Substitutions in a nanobody directed at endonuclease YncB

The target is endonuclease YncB, a thermonuclease-family protein from the Azotobacter group, possibly shown here as a single domain: MIYRTSFAKPTTVRGSLLSVLLLLGNGQVRAEEIAGQVIDILDGDTLSLLTSDNWQIHVRLADIDAPEPSQPYSDKARKMLSTLALGKRATLKVQARDLAGRSVARLLIDGLDINREMVRHGAAWVDHDQDPPPAHLLPVEAEAKRERRGLWAQPKKDIVPPWVWSKTKRQPVQTVVSSCAGHTKAPNCLIRRLSWGPRDEAQY

The starting nanobody, numbered sequentially along its chain, is: QVQLVESGGALVQPGGSLRLSCAASGFTLSGAYVRWYRQAPGKEREWVAGMLMEDGETSYEDSVKGRFTISRDDARNTVYLQMNSLKPEDTAVYYCNVYLFKDYWGQGTQVTVSS

Predicted structure:
């Protein structure tokens, strides 16, 4: 028996897409499909999609990890995702919502799996932190490495997983301002600042 | 040289069936994403169906689900589109597209559904 657990907004979807059962209260979740146009690329694994009802959805590409903003190849990964997806009609196969309120999803454009393409081009890593790991992407990543595509063509010192990169860098002081325009329940409506050092800091 | 040749387009009556073929030469389809598009007169080209050759996963535009089936014959390096329950709105030039890091296009085959 295969199932996944996710919290989702109350949506009654019954269709030929019942390959994943949605079982509320018991931790089973059906796949949800949402169609829209890709209107913005934020980085190599995040984007915005606009539905026909003018609802803007923030998307995190499932199963992959793009280079962090300060990491080598970060701009090229964002540009690759832009080339593949920006301005195009897409379908999301939503797996979950994260704590930031983003839809964690597979992105399909004309049937092409863009998450997979990012890995195949060497523009993103497979997210190895999942249990079980995304087995369908592991061979794709291995081929990209073997063929020295994208980030895999960099000098060895620059081929660092994003999760390792984050641990080896100091966190700079930053101001984070999130738009809450009309969506007061969005998890990213908080304004906060971070400071240097090991102590907790809430400089705002 | 890379070449995609579509065939199988014809005039059929509503409710009829056709099978389109897309034969590739100059490269193997292994690892590619093979798609069918169609373009009706005066309209934009639209995606119809696709197959990821690596694992055989298929996908379809909603208006053709249940009527069209994409399939493959690896020995002939060929992909097919079986079109059943054809309707007048299926009338179009059908194009084979092969995506492997860039798009390769055939020249198209005409399907006309008319009584």
């Amino acid at each position: 028996m295969i199932y996944r657990t996710s919290f989702a907004k109350p949506t009654t979807v019954r269709g030929s897409l019942l390959s994943v059962l949605l079982l509320l209260g018991n931790g089973q979740v059906r796949a949800e499909e949402i169609a829209g146009q890709v209107i913005d690329i934020l980085d190599g694994d995040t984007l915005s999609l606009l539905t026909s009802d003018n609802w803007q959805i923030h998307v995190r590409l499932a199963d992959i990890d793009a280079p962090e903003p300060s990491q080598p190849y970060s701009d090229k990964a964002r540009k690759m995702l832009s080339t593949l997806a920006l301005g195009k009609r897409a379908t999301l196969k939503v797996q979950a919502r994260d704590l930031a309120g983003r839809s964690v999803a597979r992105l399909l454009i004309d049937g092409l799996d863009i998450n997979r393409e990012m890995v195949r081009h060497g523009a993103a890593w497979v997210d190895h932190d999942q249990d079980p790991p995304p087995a369908h992407l592991l061979p794709v990543e291995a081929e990209a490495k073997r063929e020295r595509r994208g980030l895999w063509a960099q000098p060895k010192k620059d081929i660092v997983p994003p999760w390792v990169w984050s641990k080896t860098k100091r966190q700079p002081v930053q101001t984070v301002v999130s738009s809450c325009a009309g969506h007061t329940k969005a998890p990213n409506c908080l304004i906060r600042r971070l400071s240097w050092g090991p102590r907790d800091e809430a400089q705002y | 040289q890379v070449q995609l040749v579509e065939s199988g387009g014809a005039l059929v009556q509503p409710g009829g069936s056709l099978r389109l073929s897309c034969a590739a030469s100059g490269f193997t389809l292994s690892g590619a994403y093979v798609r069918w598009y169609r373009q009706a007169p005066g309209k934009e080209r639209e995606w119809v169906a696709g197959m990821l050759m690596e694992d055989g996963e298929t996908s379809y535009e909603d208006s053709v689900k249940g009527r069209f089936t994409i399939s493959r014959d690896d020995a002939r390096n060929t992909v097919y589109l079986q079109m059943n329950s054809l309707k007048p709105e299926d009338t179009a030039v059908y194009y084979c597209n092969v995506y492997l890091f860039k798009d390769y296009w055939g020249q198209g085959t005409q399907v006309t559904v008319s009584s």

All structures and effects described here are computed from predicted models of the complex, and none is measured.

1. The first mutant combines L52D in CDR2 with F101L in CDR3, and its predicted affinity is far lower than that of the starting design, which remains the current lead. The binder's Leu52 lies against Arg116, on a target helix, and Asp52 turns this contact into a salt bridge. The binder's Phe101 rests on target Arg120, His121 and Arg149, whereas Leu101 here reaches only His121. The new ion pair evidently does not ensure a better interface, although the loss cannot be assigned to either substitution alone.

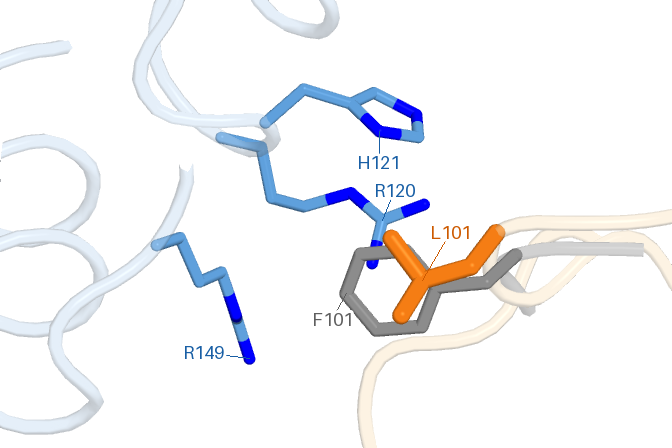
The F101L site is shown with the old side chain in gray, the new one in orange, and target Arg120, His121 and Arg149 in blue. The close-ups each come from a single predicted structure, whose polar contacts are dashed; the description keeps to bonds found in a majority of the models.

2. E54F, in CDR2, is predicted to impair binding severely. The binder's Glu54 forms a salt bridge with target Arg116, while Phe54 gives this up and settles against target Pro139. A nonpolar contact seems a poor exchange for a carboxylate beside this positively charged part of the target.

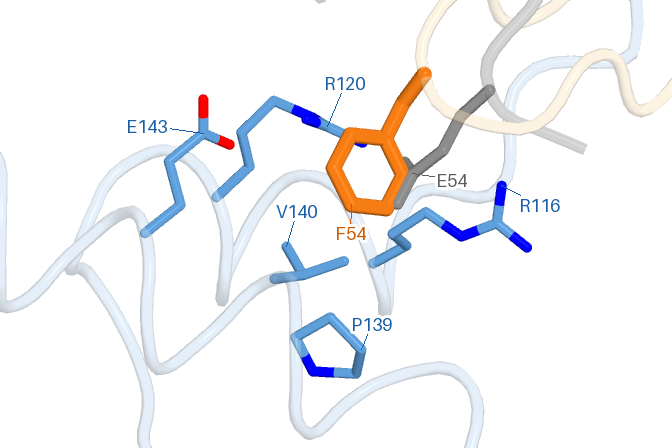
E54F is shown with target Arg116, Arg120, Pro139, Val140 and Glu143.

3. Pairing Y33M in CDR1 with Y99L in CDR3 is computed to be strongly unfavorable. In the current lead, both tyrosines touch Leu112 in a target loop. Tyr33 also covers target Gly111 and hydrogen-bonds to its backbone, and Tyr99 hydrogen-bonds to target His121. Methionine and leucine are hydrophobic but have neither the ring nor the hydroxyl. The mutant cannot be placed reliably on the target, so its contacts are unknown.

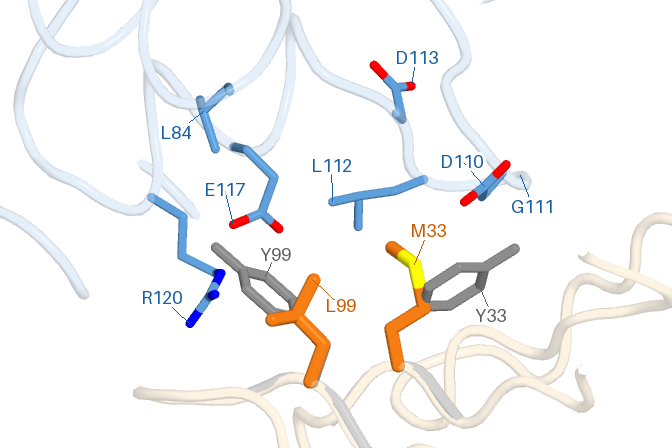
Y33M and Y99L are overlaid on the earlier design's pose, near target Gly111, Leu112 and Glu117.

4. With Y33L and Y99N at the same positions, predicted affinity is much lower. Leu33 cannot reproduce the side-chain hydrogen bond to target Gly111. Asn99 can form hydrogen bonds, but is probably too short to span target Leu112 and His121 as tyrosine does. The binding geometry is again uncertain, and the effects of the two substitutions cannot be separated.

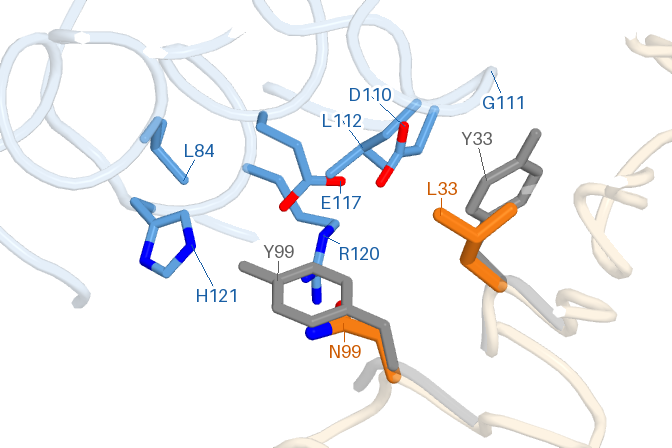
Y33L and Y99N are superimposed on the earlier design's pose, beside target Gly111, Leu112 and His121.

5. The single substitution F101Q is predicted to diminish binding sharply. A flexible, polar amide replaces the ring that lies against target Arg120, His121 and Arg149, and no dependable binding mode emerges. Although these target residues are polar, their flat faces and methylene groups offer surface for packing, which probably suits a nonpolar partner better.

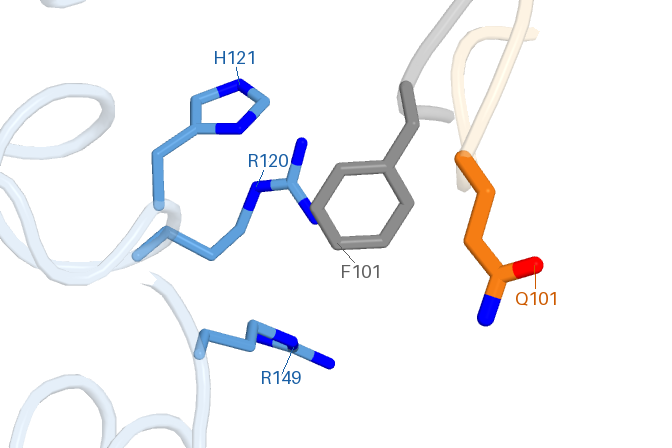
F101Q is shown among target Arg120, His121 and Arg149.

6. A mutant carrying Y33T and R35L, both in CDR1, is computed to be highly unfavorable. Threonine is much smaller than the tyrosine covering target Gly111 and Leu112. The binder's Arg35 only grazes target Ile109 and Asp110, but leucine removes a positive charge near that aspartate. With no trustworthy model of the complex, the cause remains unresolved.

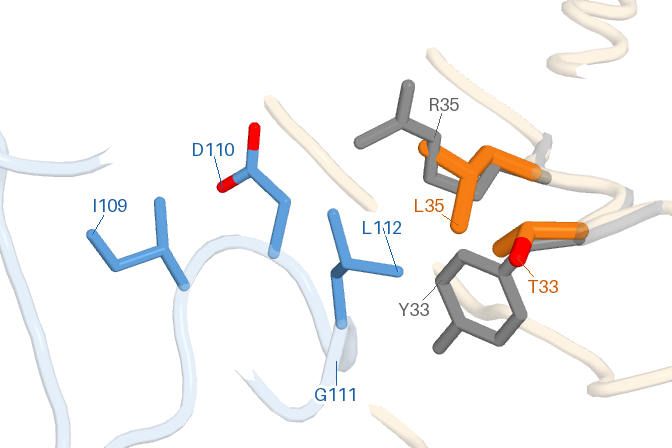
Y33T and R35L are laid onto the earlier design's pose, next to target Ile109, Asp110, Gly111 and Leu112.

7. L52F is predicted to improve binding, and this mutant becomes the current lead. Where the binder's Leu52 touches target Arg116, Phe52 extends to Arg120 as well. The binder's Tyr33 also changes partners, trading its hydrogen bond to the target's Gly111 backbone for bonds to the Asp113 backbone, Arg116 and Glu117. The gain may come from broader nonpolar contact with the arginines, from this rearrangement, or from both.

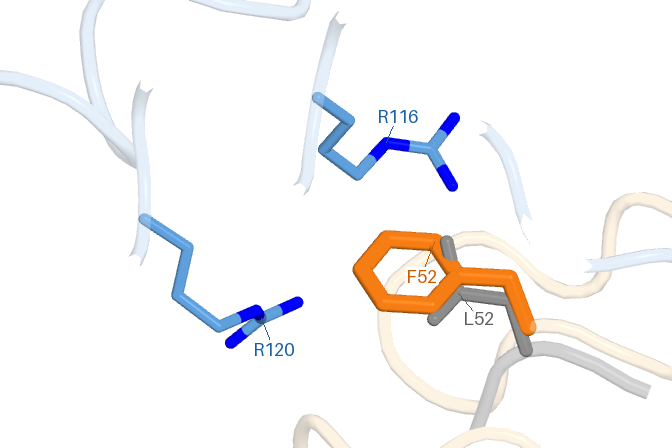
L52F is shown against target Arg116 and Arg120.

8. Predicted affinity is lower with Y33H, and the current lead is retained. The binder's His33 touches target Gly111 and Leu112 and hydrogen-bonds to the Gly111 backbone, but lacks the tyrosine's contacts with Asp113, Arg116 and Glu117. The binder's Arg35 also loses a hydrogen bond to the backbone of target Asp110. Together these losses seem to outweigh the relief of a repulsive approach between the binder's Glu57 and target Asp113.

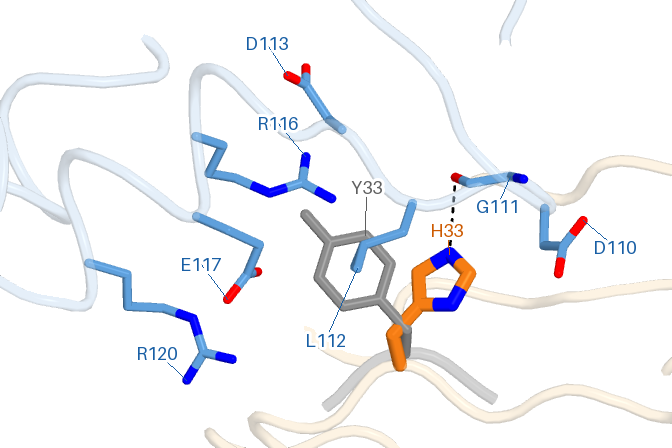
Y33H is shown with target Gly111, Leu112, Asp113, Arg116 and Glu117.

9. Y33T and F101L together are predicted to boost binding, and both are carried forward. The binder's Thr33 gives up the tyrosine's hydrogen bonds and touches only target Leu112. Its Phe52 now lies across target Gly111, Leu112 and Asp113, plausibly using the vacated space. Leu101 preserves the contacts with target Arg120, His121 and Arg149, while the binder's Glu57 loses both a salt bridge to target Arg116 and its unfavorable proximity to Asp113. Neither substitution can be credited alone. Each has already appeared in an unfavorable mutant, so the surrounding residues evidently matter.

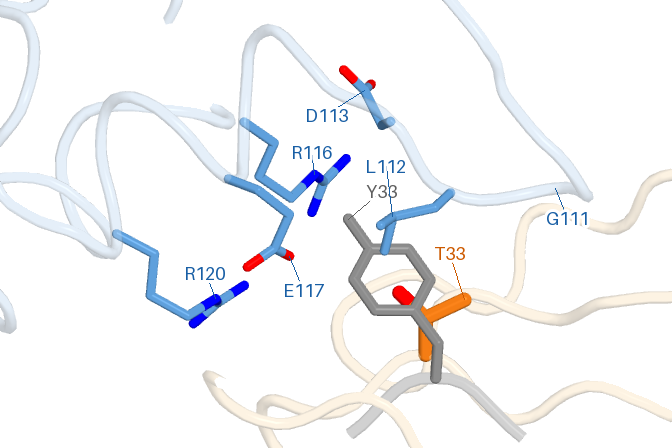
Y33T is shown beside target Gly111, Leu112, Asp113, Arg116 and Glu117.

10. The CDR2 pair F52D and S59L is predicted to impair binding greatly. The binder loses the ring covering target Gly111 through Asp113 and gains a negative charge that could repel Asp113. Leu59 adds bulk where serine only brushes target Gly111. Either change could be disruptive, but the mutant's placement is too uncertain to tell.

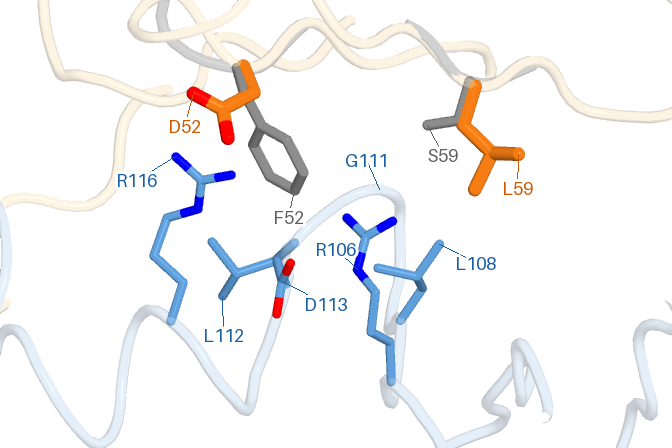
F52D and S59L are overlaid on the earlier design's pose, near target Gly111, Leu112, Asp113 and Arg116.

11. For F52V combined with L100Y in CDR3, predicted affinity is higher, and the mutant takes over as the current lead. The binder's Val52 leaves the target loop and contacts Arg116. Leu100 has no persistent partner, whereas Tyr100 lies against target Arg120 and Glu143 and hydrogen-bonds to Glu143 and Arg149. Tyrosine suits such a site because its ring packs while its hydroxyl can both donate and accept hydrogen bonds. This is a plausible source of the gain, though it is not tested apart from F52V. The improvement comes even as the binder's Glu57 moves close to target Asp113 again.

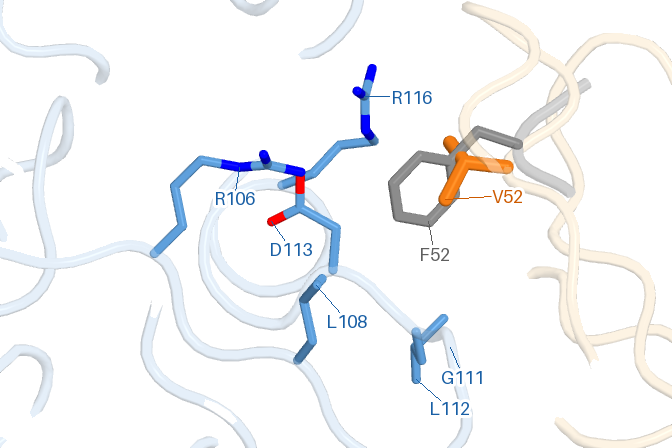
F52V is shown with target Gly111, Leu112, Asp113 and Arg116.

12. L101W is computed to be very unfavorable. Tryptophan touches the same target residues as leucine, namely Arg120, His121 and Arg149, but its neighbors in the binder suffer. Tyr99 loses its hydrogen bond to target His121, and Tyr100 loses both its hydrogen bond and its packing with Glu143. The bulky indole probably displaces the adjoining part of CDR3.

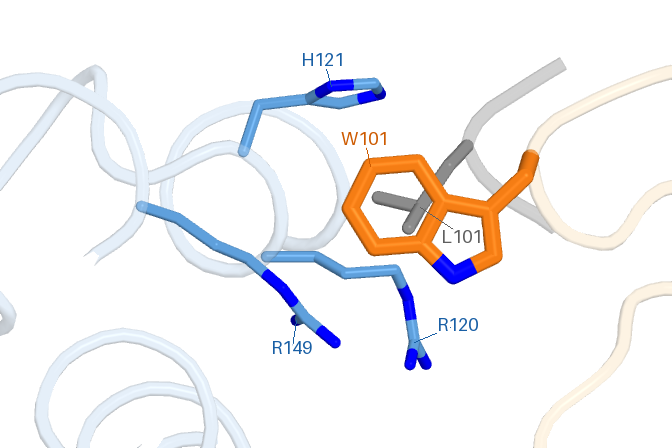
L101W is shown among target Arg120, His121 and Arg149.

13. Combining S59I with Y99G is predicted to diminish binding drastically. Glycine removes the binder side chain that rests on target Leu112 and Glu117 and hydrogen-bonds to His121, and it may also loosen CDR3. Isoleucine adds a branched group where Ser59 scarcely meets target Gly111. The model finds no reliable arrangement for the complex. The loss of Tyr99 is a likely cause, but Ile59 may contribute.

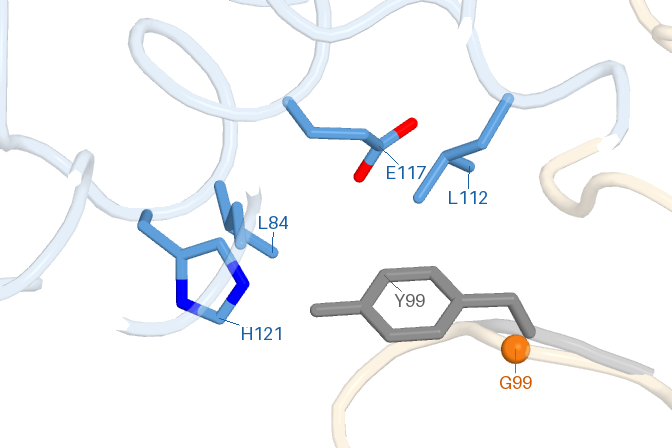
Y99G is superimposed on the earlier design's pose, beside target Leu84, Leu112, Glu117 and His121.

14. With E57D in CDR2 and L101Y, predicted affinity is far lower. The binder's Asp57 keeps the salt bridges to Lys93 and Arg106 on the target's strands and no longer approaches Asp113. Tyr101 retains target His121 and Arg149 but loses Arg120. The contacts suggest that the larger, more polar residue at position 101 fits poorly, although neither substitution is tested alone.

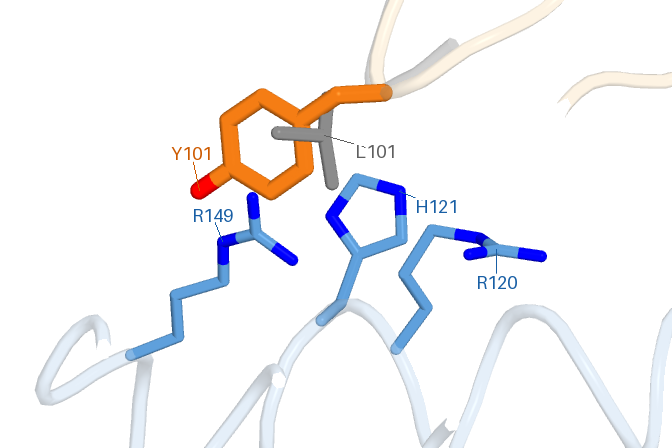
L101Y is shown with target Arg120, His121 and Arg149.

15. E57S leaves predicted binding essentially unchanged, and the current lead is kept. The binder's Ser57 has no lasting contact with the target, so the salt bridges to Lys93 and Arg106 disappear along with the repulsion from Asp113. These effects may cancel, or the ion pairs may simply contribute little.

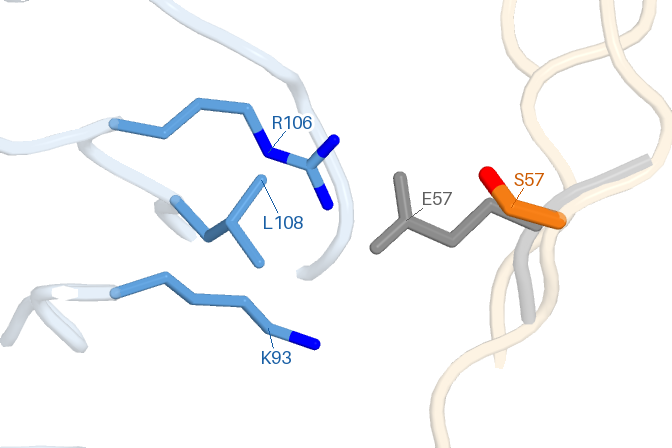
E57S is shown near target Lys93, Arg106 and Leu108.

The best design overall is mutant 11, which differs from the start by Y33T, L52V, L100Y and F101L. Its interface is modelled with confidence, and its predicted affinity is far higher than that of the starting nanobody. Its sequence is: QVQLVESGGALVQPGGSLRLSCAASGFTLSGATVRWYRQAPGKEREWVAGMVMEDGETSYEDSVKGRFTISRDDARNTVYLQMNSLKPEDTAVYYCNVYYLKDYWGQGTQVTVSS

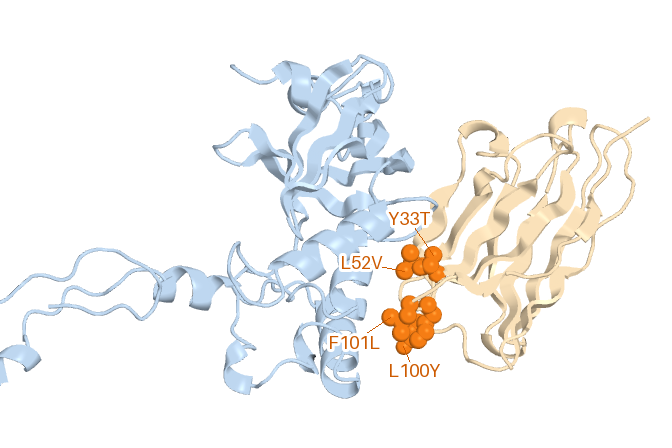
The final complex is shown with the target in pale blue, the binder in pale orange, and the side chains that differ from the start as orange spheres.

The predictions favor a binder that holds the target loop from Asp110 to Leu112 while covering the helical surface from Arg116 to His121. On the loop, the binder's Arg35, Tyr37 and Trp47 hydrogen-bond to Asp110 or its backbone, and Thr33 touches Leu112. In CDR3, the favored residues are tyrosine at 99, spanning target Leu112 and His121, tyrosine at 100, reaching Glu143 and Arg149, and a moderately sized nonpolar residue at 101, either leucine or phenylalanine. In CDR2, the models favor a nonpolar residue at 52 and an acidic one at 54, where glutamate pairs with target Arg116 and Arg120. Positions 33 and 52 appear to share space and are best considered together, while the charge at 57 seems dispensable.

The predictions argue most directly against phenylalanine at 54, glutamine or tryptophan at 101, and histidine at 33 alongside Phe52. Aspartate at 52, tyrosine at 101, bulky residues at 59 and the removal of Arg35 or Tyr99 also warrant caution, although each appears only in mutants with a second substitution.